# An antibody Fv against the sulfurtransferase PspE

The binder covered a loop-rich surface of the thiosulfate sulfurtransferase PspE from Clostridiaceae, where hydrophobic side chains lay among charged residues and accessible backbone groups. All structures and effects described here came from computational predictions evaluated at the interface, not from experiments.

Target sequence: MGNIRKISGRELRKMLKDRFPPLLIDVRSRRDFRKGHIGGSKNIPIEKFKDTIKKIKPDLNSTIAVYCTCGIKSAEACHILKRMGFKKIYDLGGIDNWHYRLEH

Starting Fv: VH: QVQLVQSGAEVKKPGASVKVSCKVSGYDIKSLYVHWVRQAPGKGLEWMGGFISKDKRAIYAQKFQGRVTMTEDTSTDTAYMELSSLRSEDTAVYYCATIAIRRTSNDDDDPWGRGTLVTVSS VL: QSALTQPPSASGSPGQSVTISCTGTSSDELFFNRVSWYQQHPGKAPKLMIYETSKRPSGVPDRFSGSKSGNTASLTVSGLQAEDEADYYCSSYNNFILADVFGTGTKVTVL

Residues are numbered sequentially along each chain. H: and L: mark the antibody's heavy and light chains, and target residues have no prefix. Each variant was built on and compared with the working design, the best found up to that point.

## The loop around Arg19 and Phe20

H:Tyr33Leu replaced a CDR-H1 ring that lay against Arg19 and Phe20. The variant ranked worse and could not be placed reliably on the target. Leucine may have been a poor substitute for a broad, flat ring beside these two side chains.

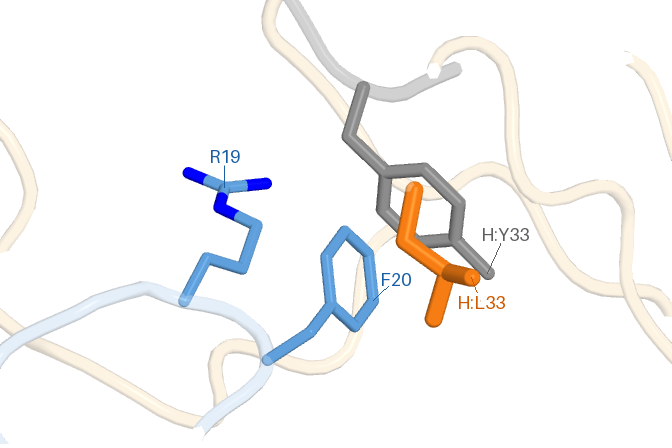
H:Tyr33Leu beside Arg19 and Phe20, with the old side chain in gray, the new one in orange and target residues in blue. Here and below, any dashes link polar atoms that lie close in one sampled model; the text counts only contacts that most of the models share.

L:Arg34Glu reversed the charge of a CDR-L1 residue that hydrogen-bonded to the backbone of Leu16, Lys17 and Asp18 and rested on Pro21. Predicted binding was reduced, and again the binding mode was uncertain. Arginine can donate hydrogen bonds to backbone carbonyls, whereas glutamate cannot, which probably accounted for the loss.

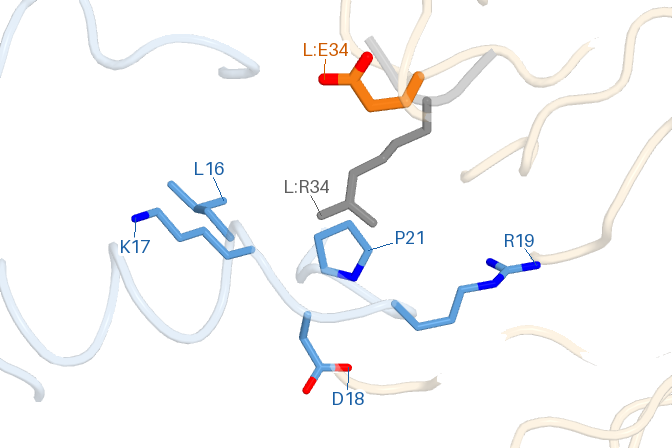
L:Arg34Glu overlaid on the earlier pose, with Leu16, Lys17, Asp18, Arg19 and Pro21.

## CDR-L3 and the stretch from Ile56 to Ser62

In L:Ile97Phe/L:Leu98Arg, the isoleucine had no stable contact, while the leucine lay against Asp59, Asn61 and Ser62. The pair ranked better and entered the working design. L:Phe97 reached Ile56 and Pro58, and L:Arg98 formed a salt bridge with Asp59 while still touching Asn61 and Ser62. The backbone of L:Phe96 also gained a hydrogen bond to Ser62. Added hydrophobic contact and charge pairing were both plausible causes, but neither mutation was tested alone.

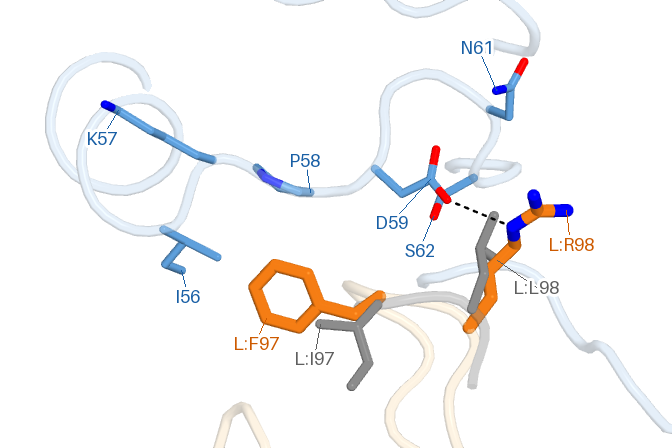
L:Ile97Phe/L:Leu98Arg beside the target stretch from Ile56 to Ser62.

## CDR-H3 and CDR-L1

H:Arg102Thr/L:Asn33Asp changed two polar residues. The arginine sat near the like-charged Lys14 but formed a salt bridge with Asp18, and the asparagine hydrogen-bonded to Lys42. This combination was predicted to be deleterious. H:Thr102 only grazed Asp18, and L:Asp33 made no lasting contact, despite a charge complementary to lysine. The lost bonds apparently outweighed any relief from repulsion.

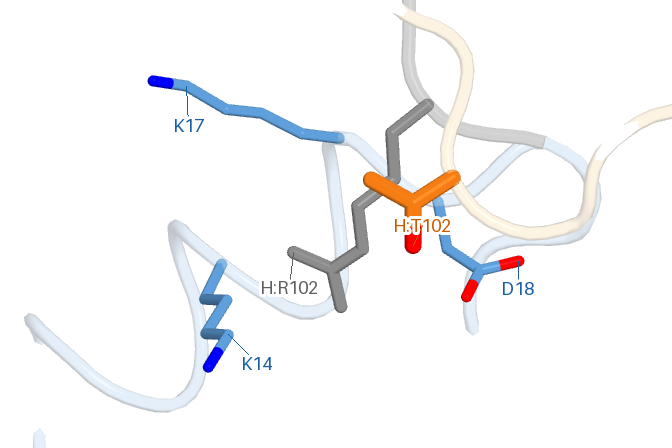
H:Arg102Thr with Lys14, Lys17 and Asp18.

H:Ala100Asp/L:Arg34Ile altered an alanine that brushed Arg19 and the arginine that, in this model, bonded to the Leu16 backbone. The variant ranked far worse. Neither new side chain held on to the target. Isoleucine cannot replace arginine's hydrogen bonding, and the aspartate may have added a penalty of its own.

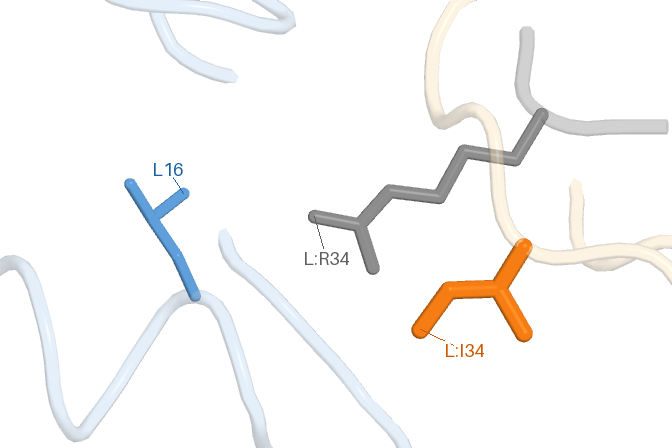
L:Arg34Ile near Leu16.

L:Phe31Ser removed a CDR-L1 ring that touched Ile56. Predicted binding improved, and the mutation was kept. The serine had no consistent contact, but its surroundings shifted: L:Asp28 formed a salt bridge with Lys42, L:Phe32 met Gly40, and L:Phe96 met Lys42. Meanwhile L:Leu30 left Lys42 and L:Phe97 left Ile56. A smaller residue may have let the loop settle more favorably.

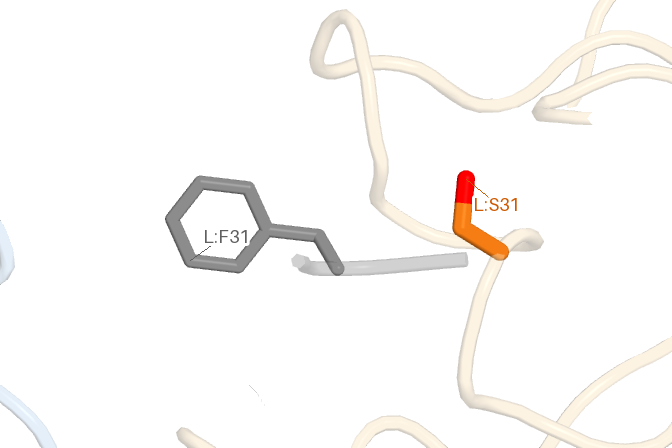
L:Phe31Ser, with the old binder overlaid on the new pose and no target residue close enough to draw.

L:Arg34Ile was then tried alone, at a point when the arginine bonded to the backbone of Leu16 and Asp18. It ranked worse. The isoleucine did not engage the target, and the salt bridge between L:Asp28 and Lys42 disappeared. Together with the glutamate result, this suggested that the position needed a long hydrogen-bond donor.

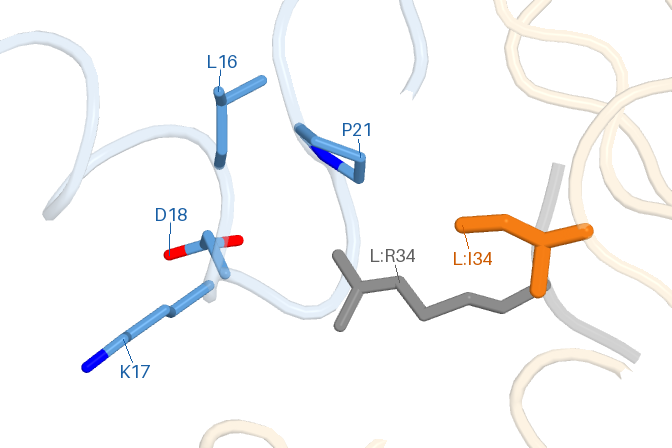
L:Arg34Ile with Leu16, Lys17, Asp18 and Pro21.

H:Ile99Leu exchanged a CDR-H3 residue lying against Arg19 for its isomer. The change was predicted to be deleterious. Leucine still touched Arg19, although L:Phe32 lost Gly40. The local contacts did not explain the result, though isoleucine's branching near the backbone may have helped shape the loop.

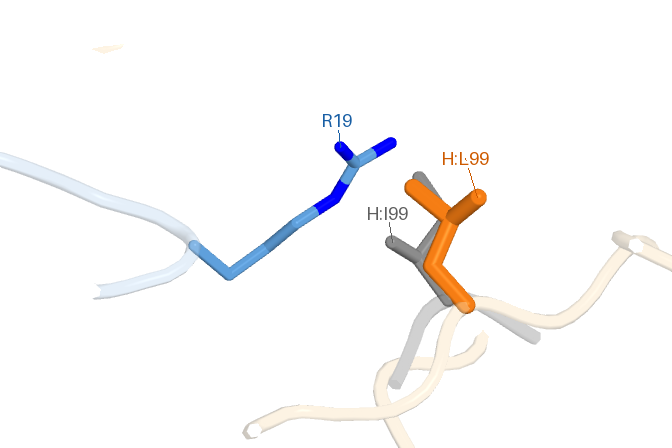
H:Ile99Leu next to Arg19.

L:Glu29Val replaced a CDR-L1 glutamate that had no persistent partner on the target. The variant ranked better and became the working design. Valine made only glancing contact with Lys42, while L:Asp28 lost its salt bridge and L:Phe32 lost Gly40. These contacts offered no clear reason for the gain; removing an unpaired charge near the interface was one possibility.

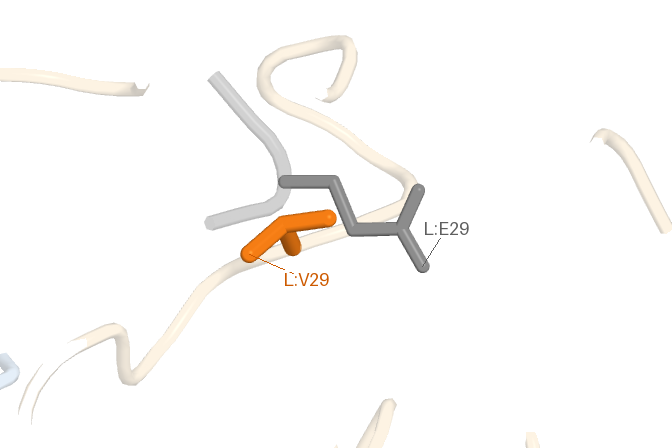
L:Glu29Val, with no target residue near enough to be shown.

## The patch around Leu23 and neighboring loops

H:Ile101Gln/L:Phe96Tyr changed two residues that made backbone-to-backbone hydrogen bonds, the isoleucine with Arg19 and the phenylalanine with Asp59. The phenylalanine also covered Leu23, Ile56 and Pro58 and bonded through its backbone to Ser62. Predicted binding was essentially unchanged, and the pair was not adopted. L:Tyr96 preserved all these contacts, suggesting room for a hydroxyl. H:Gln101 merely skimmed Asp18 and Arg19, and L:Arg98 lost its close packing with Asp59.

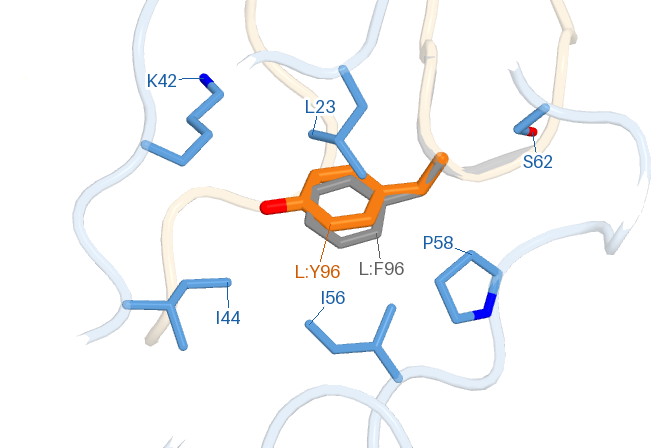
L:Phe96Tyr among Leu23, Lys42, Ile44, Ile56, Pro58 and Ser62.

L:Tyr93Trp/L:Phe96Ala enlarged the ring that rested on Phe20 and Pro21 and removed the one covering Leu23, Ile56 and Pro58. Predicted binding was greatly reduced. The Fv adopted a different pose, with L:Trp93 against Asp18 and Arg19 and L:Ala96 out of contact. An emptied hydrophobic patch, an oversized ring, or both could have displaced it.

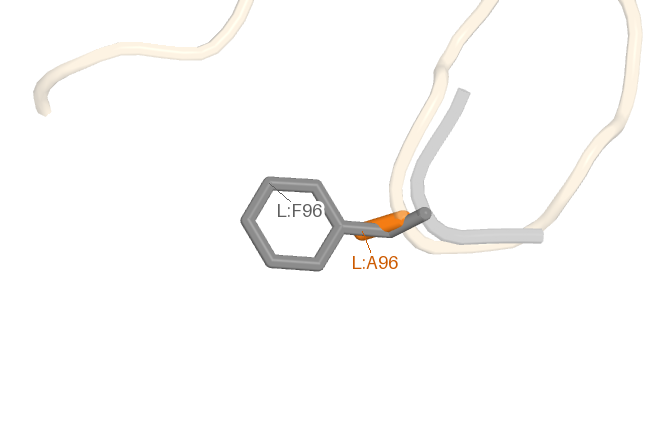
L:Phe96Ala, with the old binder overlaid on the new pose and no target residue within drawing range.

L:Leu30Ile/L:Phe96Ile changed a leucine without regular target contact and the same ring over Leu23, Ile56 and Pro58. The pair was predicted to be neutral, so the working design stood. L:Ile30 remained unengaged, while L:Ile96 kept the hydrophobic contacts and backbone bonds. Elsewhere, L:Arg34 regained the Leu16 backbone and L:Phe97 lost Pro58. L:96 thus seemed to need hydrophobic bulk, but not necessarily a ring.

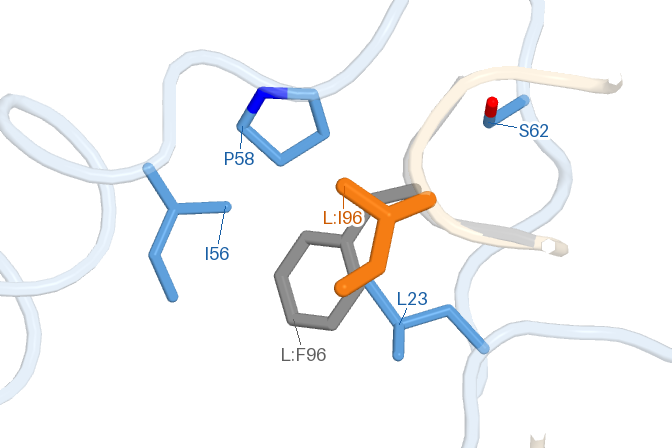
L:Phe96Ile with Leu23, Ile56, Pro58 and Ser62.

## Around Phe20 and Lys42

In H:Ile101Tyr/L:Phe32Met, the isoleucine held the backbone bond to Arg19, and the phenylalanine no longer had a stable contact. The combination was predicted to be beneficial and was carried forward. H:Tyr101 retained the backbone bond and added contact with Phe20, while L:Met32 lightly touched Lys42. Ring-to-ring packing was an attractive explanation, although the two effects were not separated.

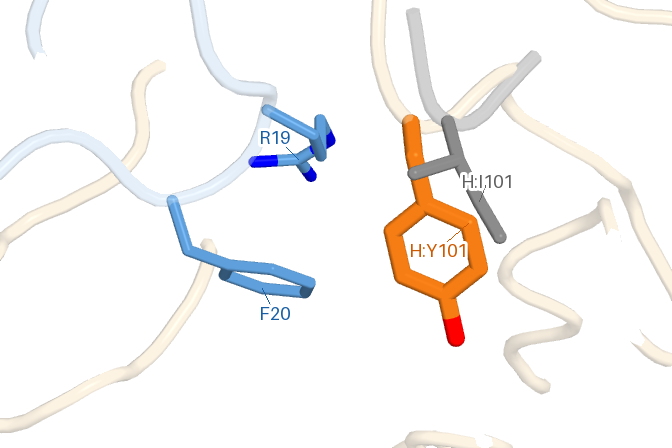
H:Ile101Tyr beside Arg19 and Phe20.

L:Asn33Ile removed an amide that lay against Gly40 and hydrogen-bonded to its backbone and to Lys42. The variant ranked worse. Isoleucine touched Pro21 instead, and L:Arg34 lost that contact while gaining a bond to the Lys17 backbone. At Ile56, L:Val29 replaced L:Phe97. The new contacts probably could not make up for the amide's hydrogen bonds, which aspartate had also failed to maintain.

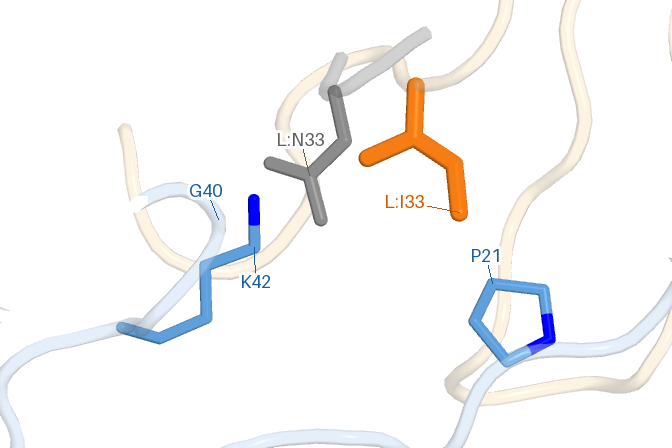
L:Asn33Ile with Pro21, Gly40 and Lys42.

H:Tyr33Lys/L:Val29Thr replaced the ring against Phe20 and a valine that by now touched Ile44. Predicted binding was reduced. H:Lys33 still reached Phe20, and L:Thr29 moved to Ile56. H:Ile99 shifted from Arg19 to Phe20, the H:Ala100 backbone bonded to Arg19, and L:Asn33 lost its bond to Gly40. Both mutations put more polar groups beside hydrophobic surfaces, so either may have been costly.

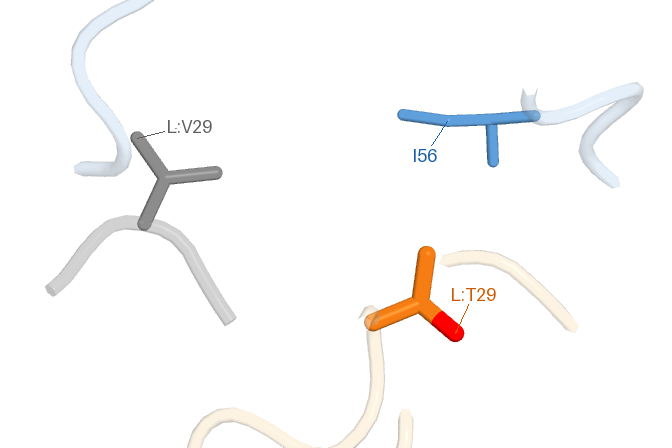
L:Val29Thr near Ile56, with the old binder overlaid on the new pose.

## The interface as a whole

The best design carried H:Ile101Tyr/L:Glu29Val/L:Phe31Ser/L:Phe32Met/L:Ile97Phe/L:Leu98Arg. It ranked far better than the starting Fv, and its interface was predicted with confidence.

Final Fv: VH: QVQLVQSGAEVKKPGASVKVSCKVSGYDIKSLYVHWVRQAPGKGLEWMGGFISKDKRAIYAQKFQGRVTMTEDTSTDTAYMELSSLRSEDTAVYYCATIAYRRTSNDDDDPWGRGTLVTVSS VL: QSALTQPPSASGSPGQSVTISCTGTSSDVLSMNRVSWYQQHPGKAPKLMIYETSKRPSGVPDRFSGSKSGNTASLTVSGLQAEDEADYYCSSYNNFFRADVFGTGTKVTVL

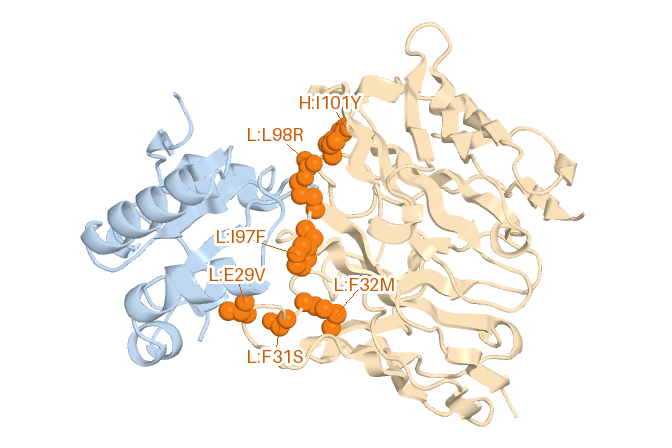
The final complex, with the target in pale blue, the binder in pale orange and mutated side chains as orange spheres.

The predictions favored aromatic rings around Phe20, supplied by H:Tyr33, L:Tyr93 and H:Tyr101, with H:Ile99 and a salt bridge from L:Asp100 engaging Arg19. The patch formed by Leu23, Ile56 and Pro58 suited a bulky hydrophobic residue at L:96, supported by L:Phe97. At its edge, L:Arg98 paired with Asp59.

Polar sites in the models favored hydrogen-bond donors: L:Arg34 for the backbone near Asp18, and L:Asn33 for Gly40, with the same amide also bonding to Lys42. CDR-L1 fared better with valine at L:29, finally against Ile44, and a small residue at L:31, whose serine finally bonded to Lys42.

The predictions argued against replacing L:Arg34 or L:Asn33 with acidic or hydrophobic residues, removing the H:Tyr33 ring, or exchanging H:Ile99 for leucine. They also disfavored shrinking L:96 to alanine while enlarging L:93, a combination that upset the modelled pose.